# Side-chain chemistry at a minibinder interface with an SCP2 domain-containing protein

The site studied on this SCP2 domain-containing protein from Bacillaceae posed a mixed chemical problem. Leucines and aromatic rings lay among arginines, lysines and a glutamate, so a binder had to cover nonpolar surface while leaving charged groups access to water or a partner. All structures and outcomes here were computed rather than measured, and the effects on binding are best read as plausible estimates.

Target sequence: MQDKESVPRNKAYIDYRILRCTLMEQLAKSFIQELEQKQHVFQVLQNRRLTVHFHSEAEHLYLRIEDGRADVISPIECEMEIYGPKTTLTHLFQKKIKLRQLMKEQPIQIKGPFRSILLLETILYLGKN

Starting binder, 63 residues: NEEEIYKEELELFKKGNYILKKMGASDDQKMSFKYIFAYSVSITYPDLSDEILQKLYDEIFSV

Here is the predicted structure of the unmutated complex.
């Protein structure tokens, strides 16, 4: 086999592996896909912009929620940061736990304006169903 | 006047919440109303201080 840069479809192979390496990113993309299927969530997201940085151990996930869409994006300085254990953050995207409950009962830290936290809680709750 | 907005919005929430209870709304429907109401206030009054908005949020979710 050629070196990793010359493997057939080298660039796509590397990108594919990177995209499949983080469970948190995969779960976030799945949640985003479900969220976008819900009309009432689109109403809440119109003309709104939110950037969130999730940080767990060595994993980082950057979301942009803007104009009725949500995307996993490249690293930027975000208006919100959420720090917590990987299992806790993955449960959030799996709809197993509400952000409001995590804020009361779990060891997470949330940094950001209250209006941004409120918007994120609303999106996560409405996306649950 | 922020205190007036707070009082008026809380009263409106209580009226909406009462209607939902009389209609037999589920716990999920009532919780969704709380989030949507609080968020709607935040966008309706972009200049409302975060202190007042958080006070309203806390009162709404205590119901």
């Amino acid at each position: 086999m050629q070196d990793k840069e010359s493997v057939p479809r080298n660039k796509a192979y590397i990108d594919y592996r990177i995209l499949r390496c983080t469970l948190m990113e995969q779960l976030a993309k799945s949640f985003i896909q479900e969220l976008e299927q819900k009309q009432h969530v689109f109403q809440v997201l119109q003309n709104r912009r939110l950037t969130v940085h999730f940080h767990s151990e060595a994993e980082h996930l950057y979301l942009r929620i803007e104009d009725g869409r949500a995307d996993v994006i490249s690293p930027i300085e975000c208006e919100m940061e959420i720090y917590g254990p990987k299992t806790t953050l993955t449960h959030l995207f799996q709809k197993k736990i509400k952000l409001r409950q995590l804020m009361k009962e779990q060891p997470i830290q949330i940094k950001g304006p209250f209006r941004s936290i409120l918007l994120l809680e609303t999106i996560l709750y409405l996306g649950k169903n | 006047n922020e205190e007036e907005i707070y009082k008026e919005e809380l009263e409106l929430f209580k009226k909406g919440n009462y209607i939902l209870k009389k209609m037999g709304a589920s716990d999920d429907q009532k919780m969704s109303f709380k989030y949507i109401f609080a968020y709607s206030v935040s966008i309706t009054y972009p200049d409302l201080s975060d202190e007042i908005l958080q006070k309203l949020y806390d009162e709404i979710f205590s119901v």

Initially, the binder's second helix ran from target Tyr125 past Leu118 to Val44 and Arg48. The following loop met target Arg115, and the third helix faced target Phe114 and Arg100. Each design was compared with its parent, the best design up to that point.

## The second helix and its neighbours

A38M+Y39K+D50E+Q54K came out level with the parent in the prediction and was not retained. Binder Lys39 lost the tyrosine's hydrogen bonds, and Glu50 exchanged a salt bridge to target Arg115 for contact with Phe114. Gains elsewhere, including a salt bridge from binder Asp28 to target Lys96, may have compensated.

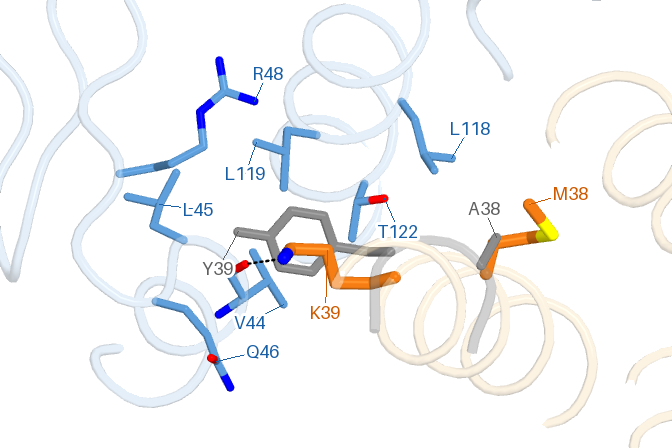
Y39K and A38M, with old side chains in gray and new in orange, near target Val44, Arg48 and Leu118 in blue. Each close-up shows one of several predicted models, with close polar atoms joined by dashes; the text counts only contacts that most of the models share.

S32Y+F61Y came out behind in the prediction. Binder Ser32 had grazed target Tyr125 and Leu126, while Phe61 had rested on target Arg100. The design could not be placed reliably, so crowding by either tyrosine remained a conjecture.

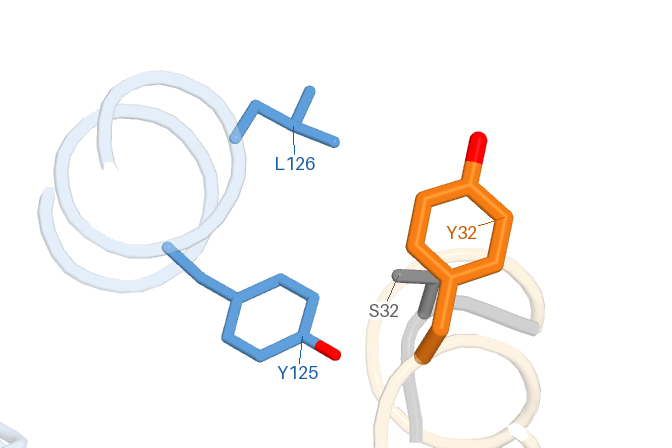
S32Y beside target Tyr125 and Leu126.

D28F left the prediction essentially unchanged. The aspartate's hydrogen bond to target Tyr125 gave way to ring packing against Tyr125 and Asn129, apparently an even trade, and the parent was kept.

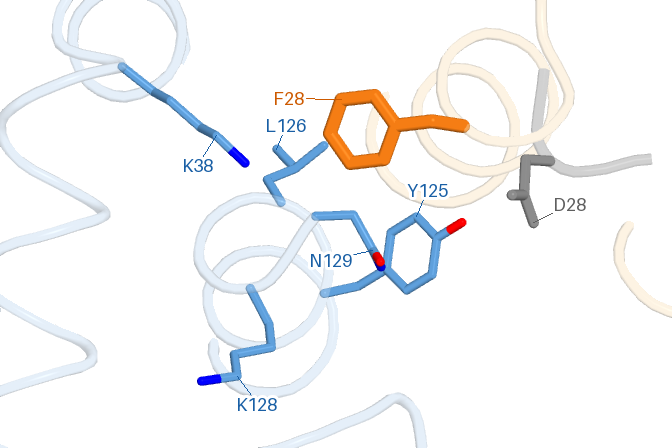
D28F near target Tyr125 and Asn129.

With Y35E+I43W, the design fell far behind in the prediction. Binder Tyr35 had covered target Glu121, Thr122 and Tyr125, and Ile43 had touched target Arg48. No dependable pose emerged, but replacing a ring with a carboxylate near target Glu121 could both remove packing and add repulsion.

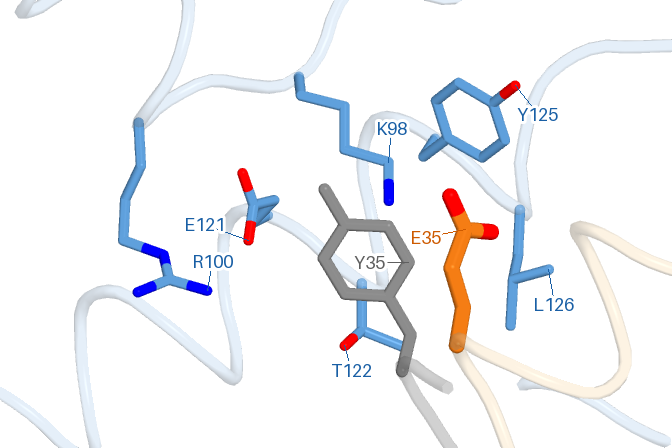
Y35E facing target Glu121, Thr122 and Tyr125.

S42D came out ahead in the prediction and was carried forward. Serine had offered only a backbone hydrogen bond to target Arg115. Aspartate kept it, formed salt bridges with target Arg48 and Arg115, and lay against Leu118; a negative charge between the arginines probably explained the gain. Farther along the helix, binder Asp28 paired with target Lys96, and binder Tyr35 hydrogen-bonded to target Glu121.

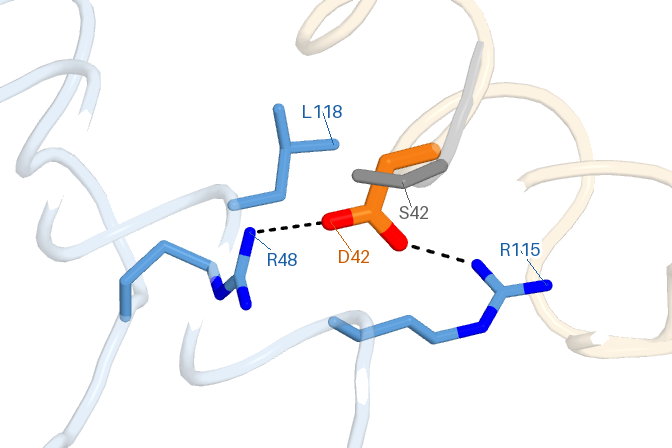
S42D with target Arg48, Arg115 and Leu118.

## The loop and third helix

Q54E ran level with this new parent in the prediction and was set aside. Glutamate preserved the glutamine's packing on target Phe114 and added a salt bridge to Arg100. Such pairs can yield little, because both charges must give up some hydration.

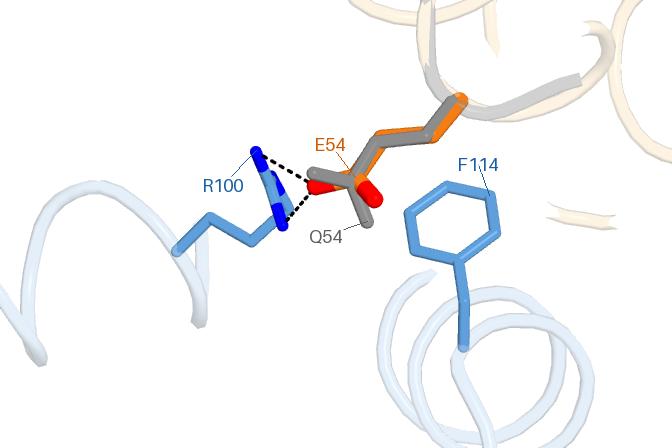
Q54E beside target Arg100 and Phe114.

The prediction put Y45E+P46Q+L48D+L53K far behind. Binder Tyr45 and Pro46 had skirted target Arg115, the Leu48 backbone had hydrogen-bonded to it, and Leu53 had leaned on target Phe114 and Arg115. The new placement was uncertain. Losing proline and hydrophobic side chains may have disturbed the loop, however attractive acids might seem near an arginine.

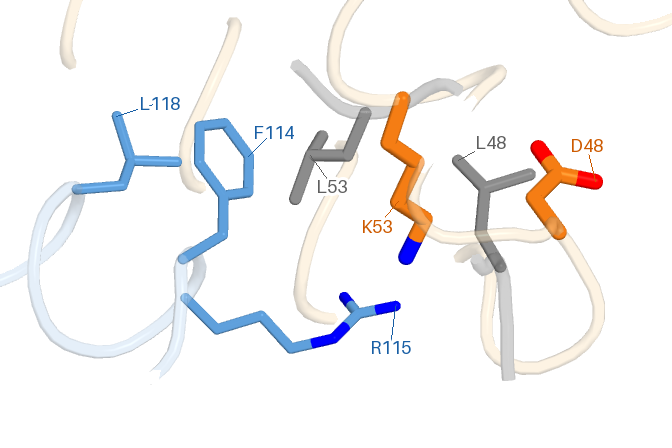
L53K and L48D near target Phe114 and Arg115.

L48M+D50A+Q54H+Y57F also came out far behind in the prediction, without a trustworthy pose. It removed the binder Asp50 carboxylate that had paired with target Arg115 and the Tyr57 hydroxyl available to target Glu121. Either loss could have mattered, as could the accompanying substitutions.

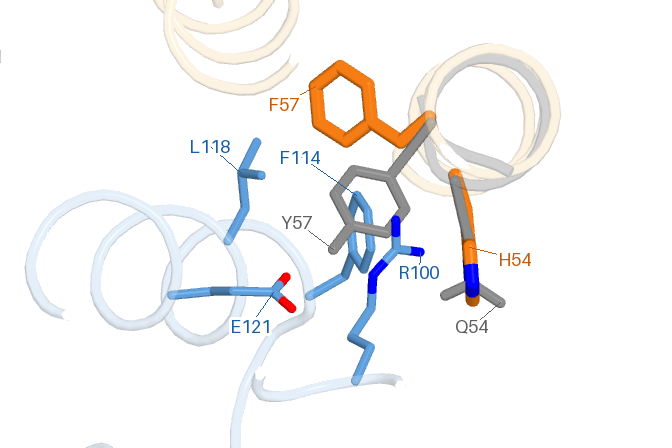
Y57F and Q54H with target Arg100, Phe114 and Glu121.

## The nonpolar centre and its rim

Y39W+Y57R trailed far behind in the prediction. Binder Trp39 still touched target Val44 but lost the hydrogen bond to its backbone and the packing on Arg48 and Leu119. Binder Arg57 formed a salt bridge with target Glu121, yet gave up Phe114 and approached the like charge of Arg100. Poorer packing and repulsion plausibly outweighed the new pair.

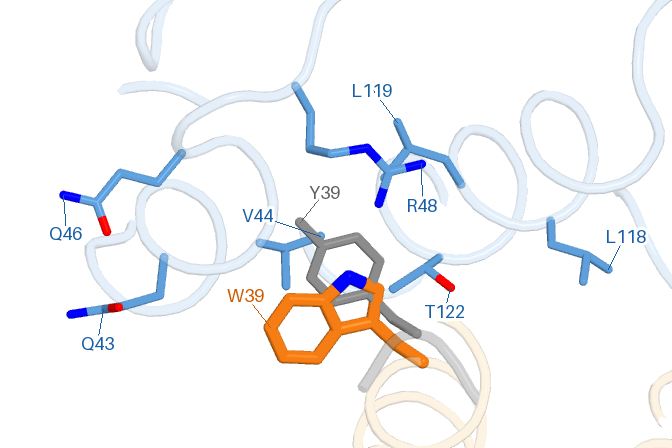
Y39W near target Val44, Arg48 and Leu119.

M31Y+S32L+Y45E+D50W landed far behind in the prediction. Binder Met31 had lain against target Lys98 and Tyr125, and tryptophan could not reproduce the salt bridge from binder Asp50 to target Arg115. Without a reliable structure, the effects of added bulk and altered charge could not be separated.

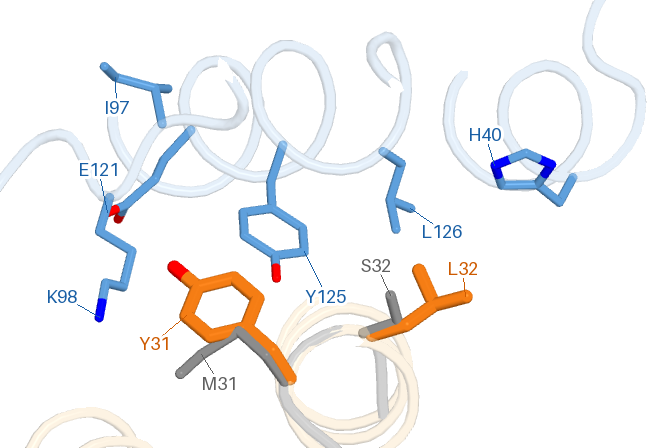
M31Y and S32L, laid onto the parent's pose, near target Lys98, Tyr125 and Leu126.

On its own, D28L came out behind in the prediction. Leucine contacted target Tyr125 and Asn129 and made a backbone hydrogen bond to Tyr125, but forfeited the salt bridge to Lys96. The starting binder had lacked that bridge, which may explain why D28F had been tolerated there.

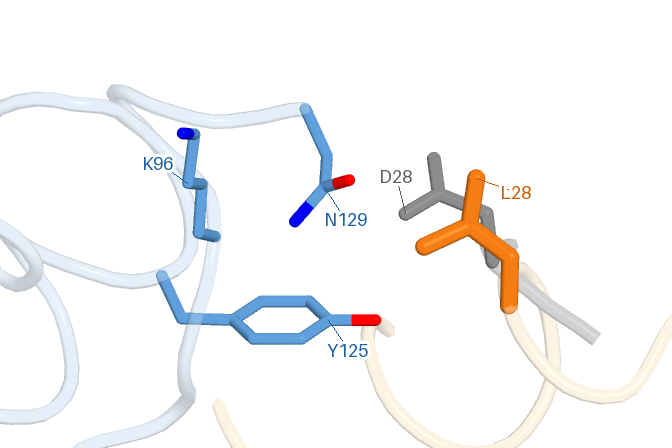
D28L with target Lys96, Tyr125 and Asn129.

For Y39K+D42S+I52E+Q54K, the prediction placed the design far behind. Binder Ser42 lost the salt bridges to target Arg48 and Arg115, Lys39 traded its packing for a hydrogen bond to target Gln46, and Lys54 brought positive charge near target Arg100. Binder position 52 remained without steady contact. The pose shifted, consistent with a poorer charge match to this basic surface.

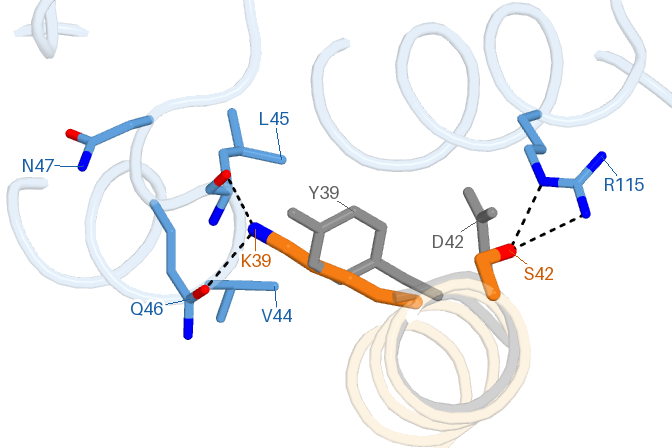
Y39K and D42S, with the old binder laid onto the new pose, near target Val44, Gln46 and Arg115.

Y35R+A38Q+I43F+L48K dropped far behind in the prediction and could not be positioned with confidence. Binder Ala38 and Ile43 had made only glancing contacts, and Leu48 had bonded through its backbone. Losing binder Tyr35, which had both covered and hydrogen-bonded to target Glu121, was a plausible but unisolated cause.

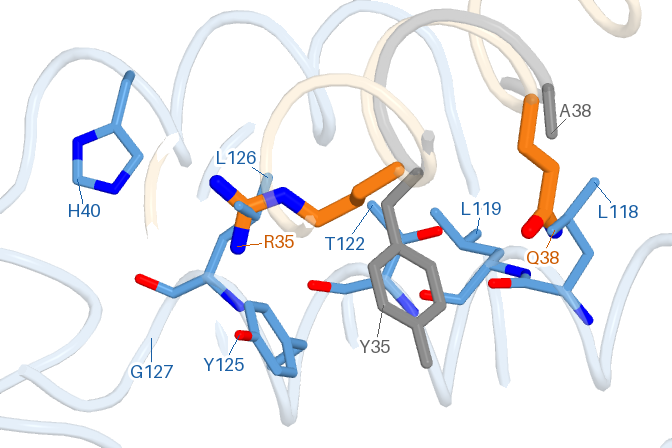
Y35R and A38Q, laid onto the parent's pose, near target Leu118, Thr122 and Tyr125.

D28F+A38Y+Y45W+Q54W came out behind in the prediction. In a shifted pose, binder Phe28 reached target His40 and Leu126, Tyr38 met target Arg115 and Leu118, and Trp54 spread across target Arg100, Met103, Phe114 and Ile117. Binder Trp45 stayed peripheral. The added packing apparently did not repay losing the salt bridge to target Lys96 and much of binder Tyr35's contact.

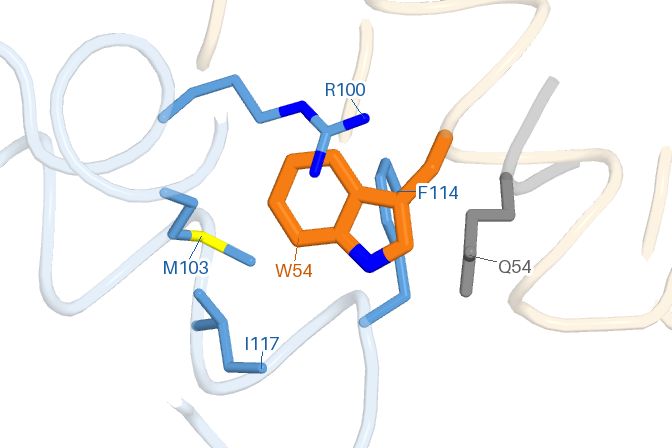
Q54W, with the old binder laid onto the new pose, against target Arg100, Met103, Phe114 and Ile117.

Y39M came out about even in the prediction, leaving the parent in place. Methionine surrendered the hydrogen bond to target Val44 and the packing on Arg48, but settled among Val44, Leu118, Leu119 and Thr122. Its flexible, nonpolar chain seemed an adequate replacement for the ring.

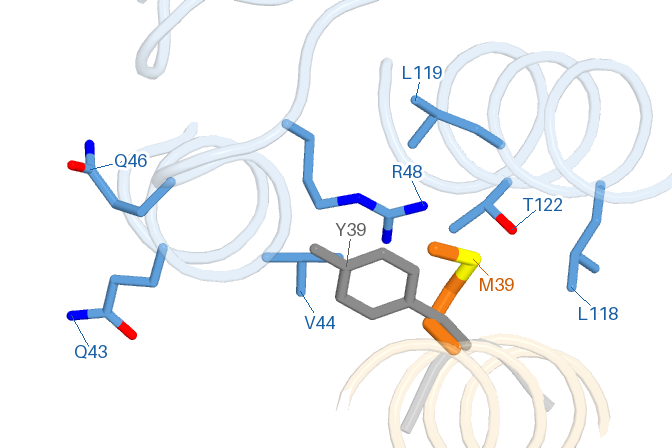
Y39M among target Val44, Leu118, Leu119 and Thr122.

## Contacts across both helices

Y35W+D50F+L53N+D58Q fell far behind in the prediction. It removed the binder acids that had paired with target Arg115 and Arg100, put an amide where leucine had covered target Phe114, and enlarged the ring at binder position 35. Any of these could have contributed, since the new contacts were unresolved.

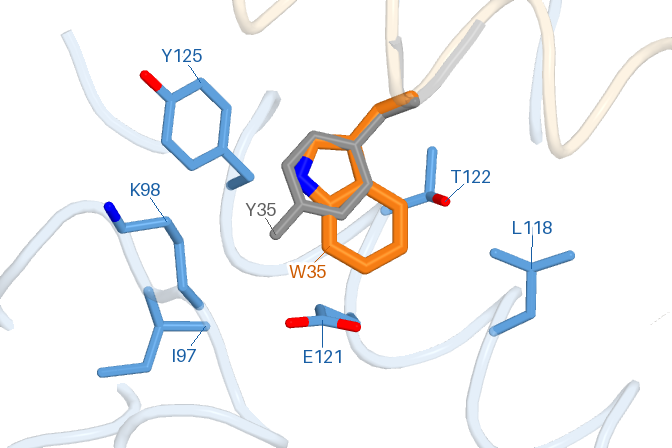
Y35W, laid onto the parent's pose, near target Glu121, Thr122 and Tyr125.

Y39M+Q54E came out far ahead in the prediction and became the parent. Binder Met39 again occupied the patch around target Leu118 and Leu119, while Glu54 added its salt bridge to target Arg100. Binder Asp50 also gained packing on target Arg115, and binder Phe61 on target Lys98. Each substitution had been neutral alone in the same parent, so the benefit belonged to the combination, although the contacts did not explain its size.

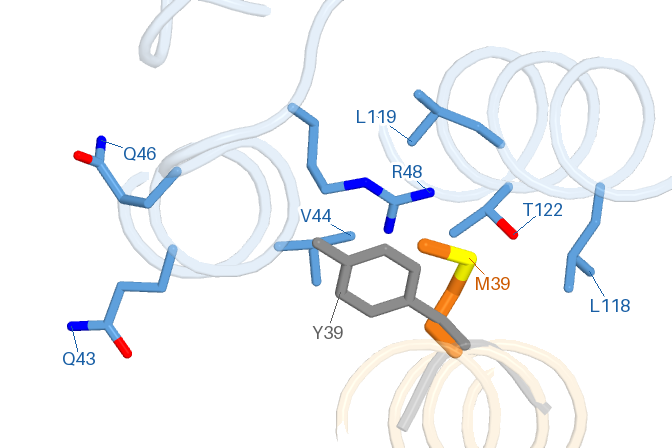
Y39M with target Val44, Arg48, Leu118 and Leu119.

N17H+M31N+A38M+I52M moved ahead in the prediction, and all four substitutions were retained. Binder Asn31 kept the methionine's contact with target Tyr125, adding a hydrogen bond to it and packing on Lys98. Binder Met38 touched target Leu118 as alanine had, while binder positions 17 and 52 made no persistent contact. The amide may have suited this polar rim, but its contribution was not isolated.

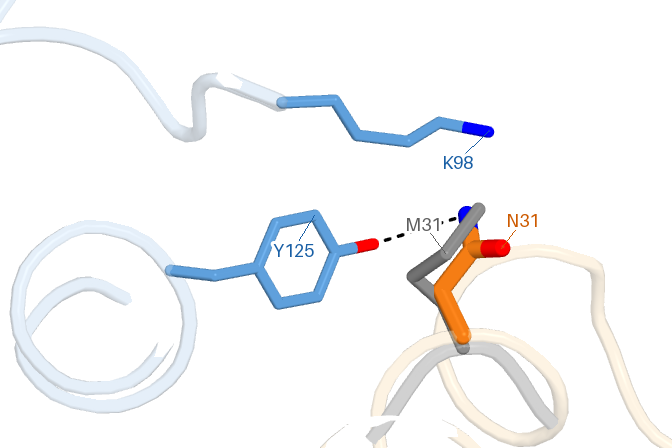
M31N beside target Lys98 and Tyr125.

D28A+I43F+Y57A+D58N came out behind in the prediction. Binder Ala57 retained only target Phe114 from the tyrosine's broad footprint, Ala28 lost the salt bridge to target Lys96, and Phe43 merely brushed target Arg48. Target Arg100 hydrogen-bonded to binder Asn58 but lost its salt bridges to binder positions 54 and 58. Reduced packing and charge pairing probably both contributed.

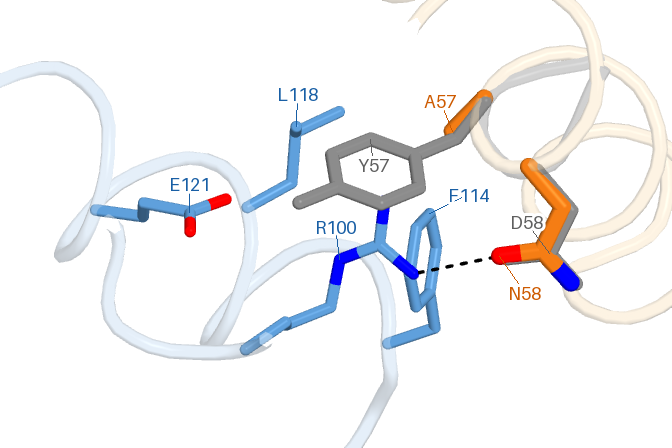
Y57A and D58N near target Arg100, Phe114 and Glu121.

## The interface as a whole

The best design combined N17H+M31N+A38M+Y39M+S42D+I52M+Q54E. It came out far ahead of the starting binder in the prediction, with a confidently modelled interface.

Final binder: NEEEIYKEELELFKKGHYILKKMGASDDQKNSFKYIFMMSVDITYPDLSDEMLEKLYDEIFSV

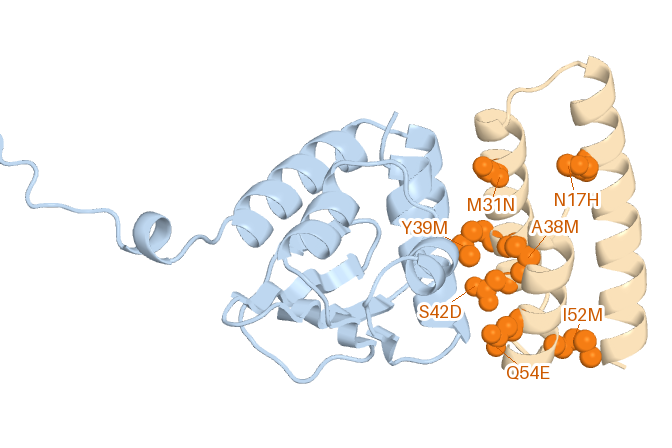
The final complex, with the target in pale blue, the binder in pale orange and side chains that differ from the start as orange spheres.

The predictions favored a nonpolar centre bordered by acids. At the centre, binder Tyr35 covered target Glu121, Thr122 and Tyr125, Met39 fitted against target Val44, Leu118 and Leu119, and binder Leu53 and Tyr57 covered target Phe114. Around them, binder Asp42 paired with target Arg48 and Arg115, Asp50 with target Arg115, Glu54 and Asp58 with target Arg100, and Asp28 with target Lys96. Support was most direct for binder Asp42, for keeping Asp28 once its salt bridge had formed, and for Met39 together with Glu54. The case for the binder's tyrosines, Leu53, Asp50, Asp58 and polar Asn31 rested on grouped substitutions.

The predictions generally disfavored designs that removed paired acids, replaced binder Tyr35 or Tyr57, or put charges in place of hydrophobic residues in and beside the loop. Designs with positive charge near the target's arginines or with additional bulky rings never came out ahead.